User: The target is the bacterial flagellar protein FlbD, and the binder is an antibody Fv.

Target: MIPVSPLKGRQVFLNADLIEAIESCPDTVLVLANGRRMVIVDSPEVVVHRIGEFRASVLAAVEANVKAAAPRLSLVDGTGE

Starting design: VH: QVQLQQSGAELVRPGTSVKISCKASGYNFTYNGIGWVKQRPGHGLEWIGDIVPYNGKTNYNEKFKGKATLTADTSSSTAYMQLSSLTSEDSAVYFCATKHDQKLYWGQGTTLTVSS VL: DIQMTQSSSSFSVSLGDRTTITCKASEDLDIFVAWFQQKPGNAPRLLISGTDNLQTGVPSRFSGSGSGKDYTLSITSLQTEDVATYYCQQYYREHKTFGGGTKLEIK

Computed backbone of the complex, before any changes:
């Protein structure tokens, strides 16, 4: 989820995986996978940056979860211990 | 400062092709779309198409499919429009535009004259 | 493509008066309407996007309104520098279109 500010209405958190395209003239328009188009105040560069930050945070959480579960994952070699 | 600098005026013969450039500076060219507009005297403004430099995605006005080809070179921060099979109806001023920081910036215009 | 019709090609208006320029769309456009001003020899200037979102540096005497298929640009106290041609544009679909333009002149 990333924050975006629609031209009309309150800030929303949008599932970044639903963004199919970003258009920028005369306004930033998010083209969503369901065919919906959303005019936002945020620049395309800001949206791309927020997507990058979100994905970096997911990778950090995955790393932390792997570390916390390391004894179980170390048993993948078939020992079951 | 954001600037869009277009290539100079062109005088060309019918049936040839021309490539108009739009060099961007002062902002991140890669993520901001470039729109192209045609203006003939007495015909107002016509949208030709847009390109997103990041992935080369284009959207064209149906009238200009087969006539205009939009490209972008992120290494030189330059967008290009090629016009093919030129006729006198292609004689016009052509503008590029981009939006940055909630303001729309325009190139200075490129005058194309197709002379028989 | 969505057609944008500006019914008047020109107006003559007195200084200080209020005037409106209208644009009619062939489909409902939601908020996806922009207005441009162009003076001879210059590139167009974006005045309003999102139907009523005034752009930075544009005088507050300009305003936009509309919904569905009918959109307007209003100038509440006409100045000499407002003599120009005004174009509406739709960007509701990926294929953008302009209206034919309305030339504003001083009586």
């Amino acid at each position: 989820m990333i924050p975006v500010s629609p031209l009309k209405g309150r800030q929303v958190f949008l599932n970044a995986d639903l963004i199919e395209a970003i258009e920028s003239c005369p306004d930033t328009v998010l083209v969503l996978a369901n065919g919906r188009r959303m005019v936002i105040v945020d620049s395309p560069e800001v949206v791309v940056h927020r997507i990058g930050e979100f994905r970096a945070s997911v990778l950090a959480a995955v790393e932390a979860n792997v570390k916390a579960a390391a004894p179980r994952l170390s048993l993948v070699d078939g020992t079951g211990e | 400062q954001v600037q869009l600098q277009q290539s100079g005026a062109e005088l060309v013969r019918p049936g040839t092709s021309v490539k108009i450039s739009c060099k961007a500076s002062g902002y991140n060219f890669t993520y901001n779309g470039i729109g192209w507009v045609k203006q003939r005297p007495g015909h107002g403004l016509e949208w030709i198409g847009d390109i997103v430099p990041y992935n080369g995605k284009t959207n064209y006005n149906e009238k200009f499919k087969g006539k205009a080809t939009l490209t972008a070179d992120t290494s030189s921060s330059t967008a290009y429009m090629q016009l093919s099979s030129l006729t006198s109806e292609d004689s016009a001023v052509y503008f590029c535009a981009t939006k940055h920081d909630q303001k729309l910036y325009w190139g200075q215009g490129t005058t194309l004259t197709v002379s028989s | 493509d969505i057609q944008m019709t500006q019914s008047s090609s020109s107006f003559s208006v007195s200084l200080g008066d209020r005037t409106t320029i209208t644009c009619k769309a062939s489909e409902d456009l939601d908020i996806f309407v922009a207005w441009f001003q162009q003076k001879p020899g210059n590139a167009p200037r974006l005045l309003i996007s999102g139907t009523d979102n005034l752009q930075t540096g544009v005088p507050s005497r300009f305003s936009g309104s509309g919904s569905g298929k009918d959109y307007t640009l209003s100038i509440t106290s006409l100045q000499t520098e407002d003599v120009a041609t005004y174009y509406c544009q739709q960007y509701y679909r990926e294929h953008k279109t302009f209206g034919g333009g309305t030339k504003l002149e001083i009586k």

How does this design sit on FlbD?

Expert: The structures are computed, and every change in binding reflects how a model judges the interface, with nothing measured. Numbering runs sequentially along each chain. HC and LC mark the antibody's heavy and light chains, and unprefixed residues are FlbD's.

Both chains meet the loop from Ser24 to Asp27. HC Lys99 forms a salt bridge with Asp27, while LC Tyr91 hydrogen-bonds to it and rests against Pro26. On one side, LC Phe32 covers the strand residues Val29, Arg37 and Val39, and LC Asp52 pairs with Lys8. On the other, HC Tyr31 leans on a helix at Glu45 and Val48.

User: The first candidate is LC Phe32→Ile. What happens?

Expert: The ring it replaces lies across Val29, Arg37 and Val39. The swap is predicted to destabilize the complex severely, leaving no reliable pose. Isoleucine is also hydrophobic, but probably lacks the reach and flat face to cover this patch.

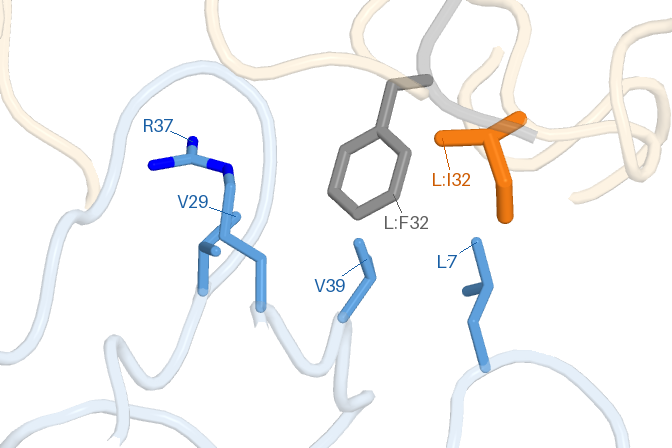
LC Phe32→Ile near Val29, Arg37 and Val39, with the old side chain gray, the new one orange and target residues blue. Throughout, dashed lines are the polar contacts of just the one model drawn; the text follows the consensus of the predictions, so the two can differ.

User: What about HC Asn32→Phe, LC Gly50→Arg and LC Tyr92→Phe together?

Expert: HC Asn32 grazes Ser24 and Pro44, LC Gly50 skims Leu7, Lys8 and Asp27, and LC Tyr92 hydrogen-bonds to Arg37 through its backbone. Predicted binding is greatly reduced, and the antibody cannot be placed with confidence. Bulk at the two smaller positions could crowd the interface, but no single swap can be blamed.

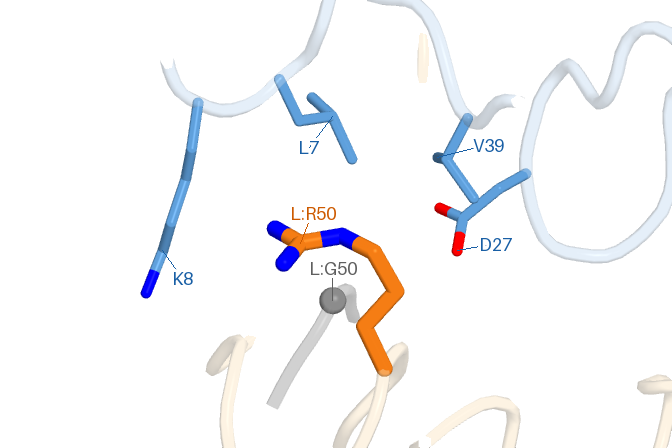
LC Gly50→Arg beside Leu7, Lys8, Asp27 and Val39.

User: And HC Gly33→Ser with LC Ser49→Asn and LC Asp52→Glu?

Expert: HC Gly33 makes a backbone hydrogen bond to Ser24, LC Ser49 bonds to Asp27, and LC Asp52 pairs with Lys8. This candidate comes out ahead in the prediction and becomes the parent.

Those interactions survive. HC Ser33 adds side-chain bonding and packing at Ser24, and LC Asn49 now packs against Asp27. Along the helix, HC Asn32 takes over the bond to Glu45 from HC Asn28. Slightly longer side chains may fill the interface better while keeping its polar pairings, though the credit belongs to the group.

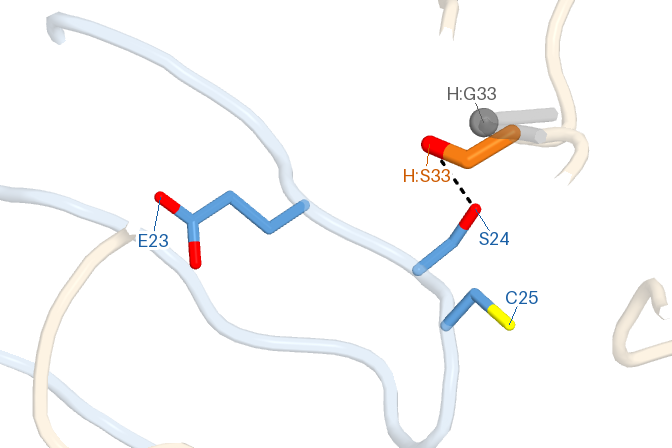
HC Gly33→Ser next to Glu23, Ser24 and Cys25.

User: With those carried forward, how does LC Arg93→Trp fare?

Expert: The arginine only brushes Arg37. The swap is predicted to be deleterious, so the parent stays. Tryptophan hardly reaches Arg37 either, and HC Trp47 gains packing on Cys25. These contacts do not explain the decline.

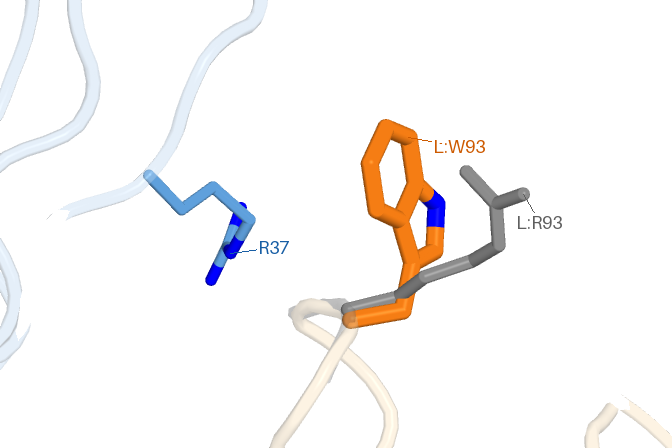
LC Arg93→Trp near Arg37.

User: What does LC Phe32→Arg do?

Expert: It removes the ring from the strand patch around Arg37 and Val39. The candidate falls far behind in the prediction, with no dependable binding arrangement. Like isoleucine, arginine lacks an aromatic face, and its positive charge may also be unwelcome beside Arg37.

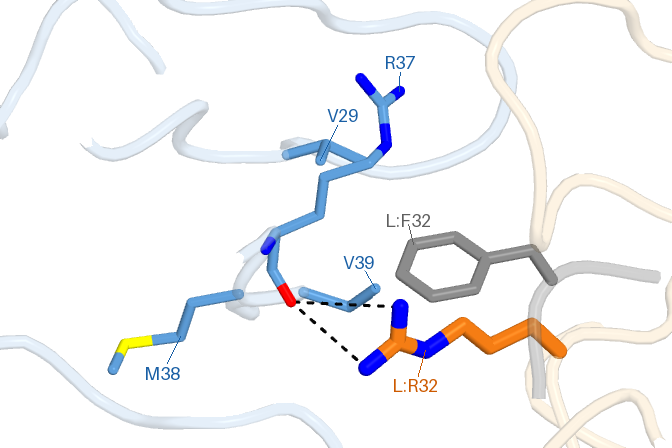
LC Phe32→Arg with Val29, Arg37, Met38 and Val39.

User: How about HC Leu104→Ile?

Expert: The leucine rests against Pro26. Predicted binding is reduced, and the swap is dropped. Isoleucine still meets Pro26, and HC Lys99 now does too, but HC Gln102 loses its packing on Val41. Branching closer to the backbone may shift this HC loop.

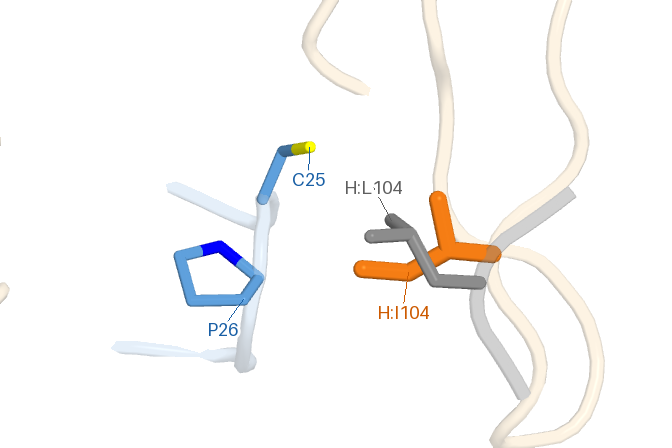
HC Leu104→Ile beside Cys25 and Pro26.

User: What is the result of HC Asn32→Gly?

Expert: In the parent, this asparagine packs on Pro44 and hydrogen-bonds to Glu45. Removing its side chain is predicted to stabilize the complex, making this the new parent.

Glycine has only glancing contact with Ile22, Ser24 and Pro44. Elsewhere, HC Asn28 settles against Glu45, and HC Lys99 trades its bond to the Pro26 backbone for packing there and a backbone-to-backbone bond with Ser24. Extra room or flexibility may help the HC loops seat, outweighing the lost hydrogen bond.

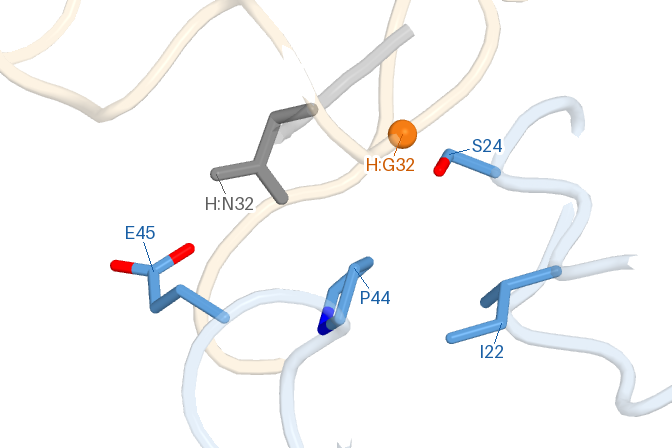
HC Asn32→Gly among Ile22, Ser24, Pro44 and Glu45.

User: Next come LC Phe32→Tyr, LC Asn53→Phe and LC Tyr91→Leu. How do they do together?

Expert: LC Phe32 covers Arg37 and Val39, and LC Asn53 touches Leu7. LC Tyr91 spans Pro26, Asp27 and Val29, with a hydrogen bond to Asp27. The combination is predicted to be strongly deleterious, and its placement is uncertain. Leucine cannot supply tyrosine's hydroxyl, which is a plausible cost, but the other swaps may contribute.

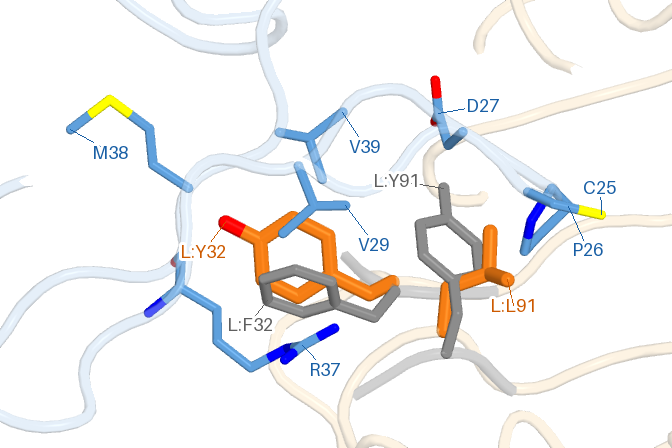
LC Tyr91→Leu and LC Phe32→Tyr, overlaid on the parent's pose near Pro26, Asp27, Val29, Arg37 and Val39.

User: What about HC Lys99→Asn, HC Gln102→Met and LC Lys96→Ala?

Expert: HC Lys99 bonds to the Ser24 backbone, packs on Pro26 and Asp27, and pairs with Asp27's charge. HC Gln102 rests on Val41. LC Lys96 forms a salt bridge with Glu23, close to the similarly charged Arg37. Predicted binding drops sharply, and no convincing pose emerges. Removing both lysines from their acidic partners is a likely cause, though the effects cannot be separated.

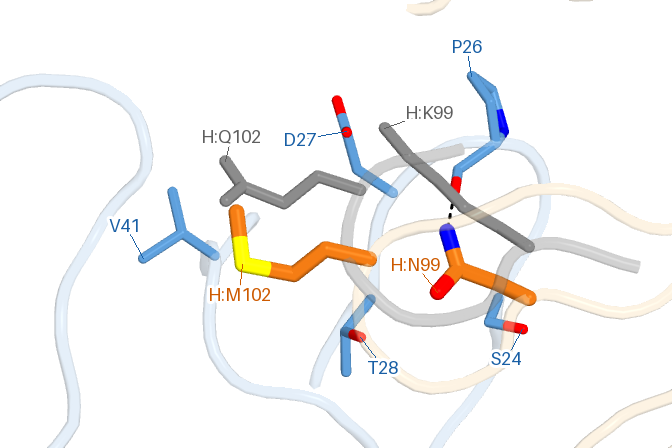
HC Lys99→Asn and HC Gln102→Met near Ser24, Pro26, Asp27 and Val41.

User: And LC Lys96→Arg alone?

Expert: This lysine pairs with Glu23 and lies near Arg37. The swap is predicted to destabilize the complex greatly, with no trustworthy pose to inspect. Positive charge alone seems insufficient. Arginine's broader tip may fit poorly or come too close to Arg37.

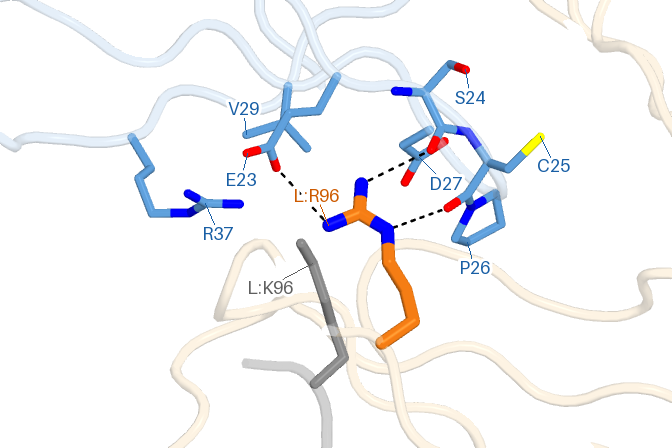
LC Lys96→Arg amid Glu23, Cys25, Pro26 and Arg37.

User: How does LC Lys96→Tyr compare?

Expert: It replaces the same partner of Glu23 with an uncharged ring. This candidate comes out far behind in the prediction, its position unresolved. Any relief from repulsion with Arg37 apparently fails to compensate. Together with the arginine result, this suggests the site suits a slender, positive side chain.

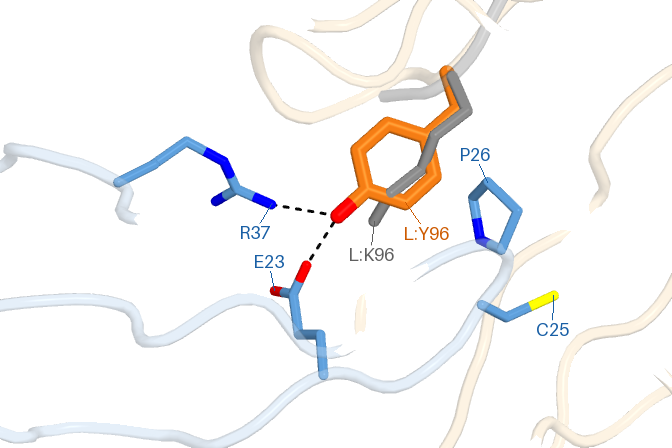
LC Lys96→Tyr with Glu23, Cys25, Pro26 and Arg37.

User: What happens with HC Gly32→Asn, LC Asn49→Ser and LC Glu94→Lys?

Expert: HC Gly32 skims Ile22, Ser24 and Pro44, LC Asn49 bonds to and packs on Asp27, and LC Glu94 grazes Glu23 and Arg37. Predicted binding is reduced, so the parent stands.

HC Asn32 regains its bond to Glu45, LC Ser49 keeps only the hydrogen bond to Asp27, and LC Lys94 just brushes Arg37. HC Leu104 slips off Pro26, and HC Lys99 loses its Ser24 bond. The decline agrees with the earlier preference for HC Gly32, but any of these swaps could contribute.

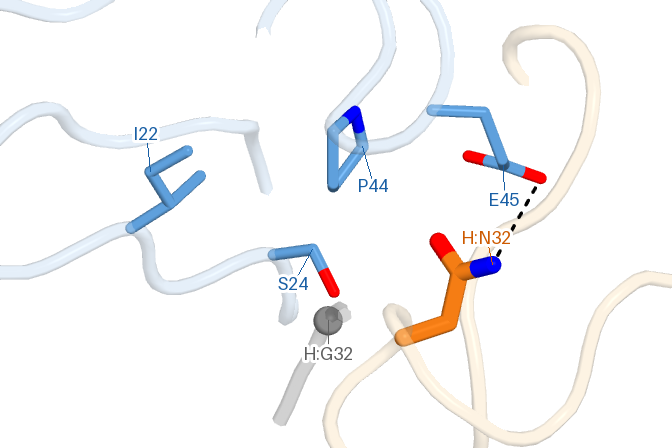
HC Gly32→Asn beside Ile22, Ser24, Pro44 and Glu45.

User: What does the prediction say about HC Gln102→Tyr?

Expert: The glutamine sits against Val41. The swap is predicted to be highly deleterious. Tyrosine lies on Asp42 and Ser43 instead, while HC Lys99 loses its Ser24 bond and Pro26 packing. New polar contacts appear, including a salt bridge from HC Lys57 to Glu23, but the large ring probably displaces the HC from a better fit.

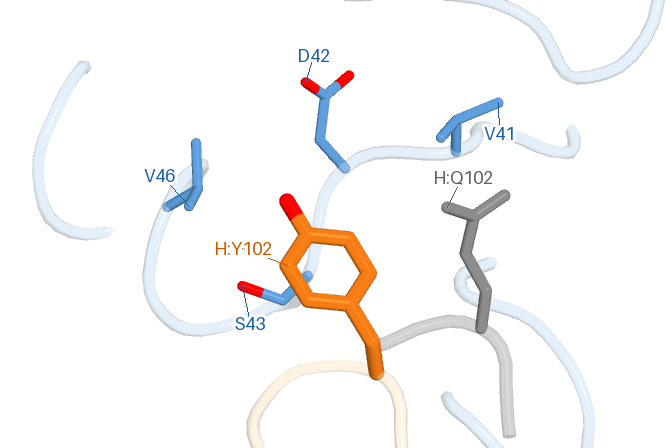
HC Gln102→Tyr near Val41, Asp42, Ser43 and Val46.

User: And HC Leu104→Val?

Expert: The parent's leucine packs on Pro26. Predicted binding is much reduced, and the model finds no secure placement. Valine branches early, like isoleucine, and is also shorter, so both shape and reach probably matter here.

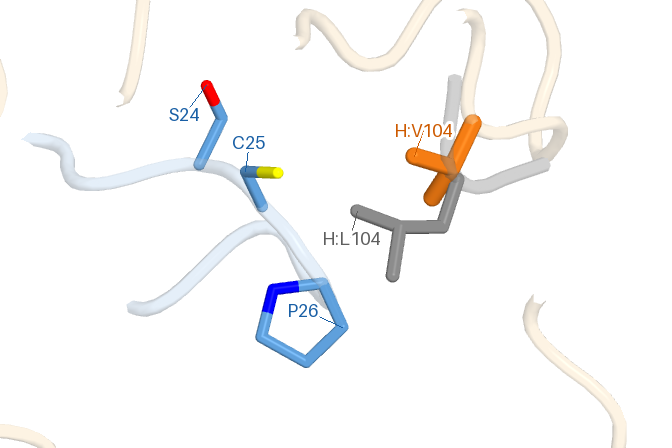
HC Leu104→Val next to Ser24, Cys25 and Pro26.

User: How does LC Arg93→Asn turn out?

Expert: The arginine has only marginal contact with Arg37. This swap is predicted to be beneficial and is kept.

Asparagine also stays at the fringe. HC Asn28 bonds to Glu45, HC Ser33 packs on Ser24 and HC Trp47 meets Cys25, while HC Lys99 gives up its Ser24 bond and Pro26 packing. Tryptophan also removed the charge and brought the Cys25 contact, so neither explains the gain alone. A small polar residue may simply suit this edge better.

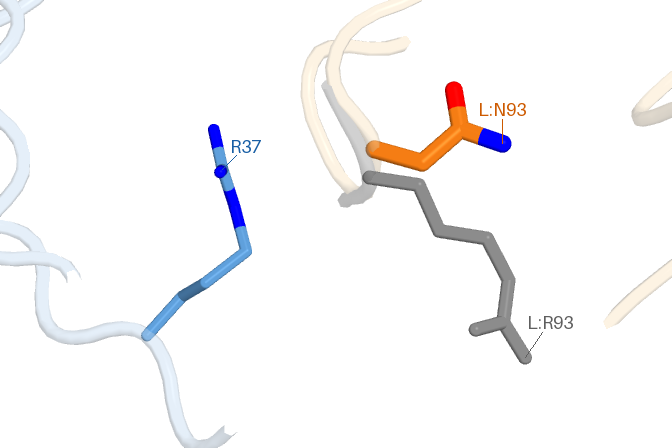
LC Arg93→Asn near Arg37.

User: Which design is best overall?

Expert: That candidate, which carries HC Gly32, HC Ser33, LC Asn49, LC Glu52 and LC Asn93. Its predicted binding is greatly improved over the start, although confidence in the modelled interface is only moderate.

Final design: VH: QVQLQQSGAELVRPGTSVKISCKASGYNFTYGSIGWVKQRPGHGLEWIGDIVPYNGKTNYNEKFKGKATLTADTSSSTAYMQLSSLTSEDSAVYFCATKHDQKLYWGQGTTLTVSS VL: DIQMTQSSSSFSVSLGDRTTITCKASEDLDIFVAWFQQKPGNAPRLLINGTENLQTGVPSRFSGSGSGKDYTLSITSLQTEDVATYYCQQYYNEHKTFGGGTKLEIK

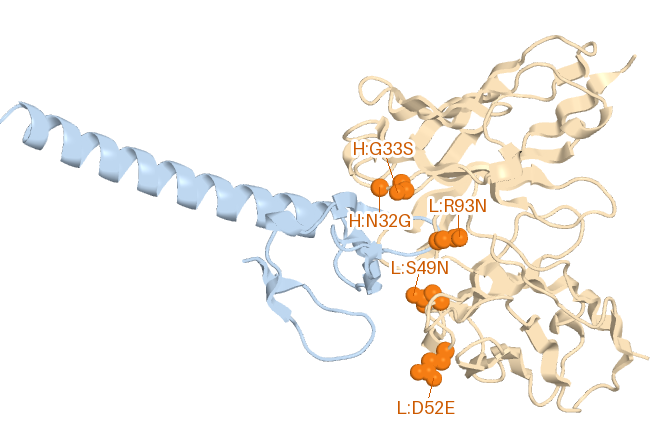
The whole final complex, with FlbD pale blue, the antibody pale orange and side chains that differ from the start as orange spheres.

User: So what does FlbD want from a binder?

Expert: The predictions favor a close grip on the stretch from Glu23 to Asp27. That means lysines at LC 96 and HC 99 facing Glu23 and Asp27, leucine at HC 104 against Pro26, and LC Tyr91 offering both a ring and a hydroxyl. The evidence for HC Lys99 and LC Tyr91 comes only from contacts and combined swaps.

The Val29, Arg37 and Val39 patch favors the flat ring of LC Phe32, and HC Tyr31 covers the helix. Around these anchors, the predictions prefer glycine at HC 32, asparagine at LC 93 and glutamine over tyrosine at HC 102. HC Ser33, LC Asn49 and LC Glu52 are favored as a set, facing Ser24, Asp27 and Lys8.

The predictions argue against large rings at HC 102 or LC 93, early-branching side chains at HC 104, and losing the ring at LC 32. Even a conservative replacement, such as arginine for LC Lys96, can carry a large predicted cost.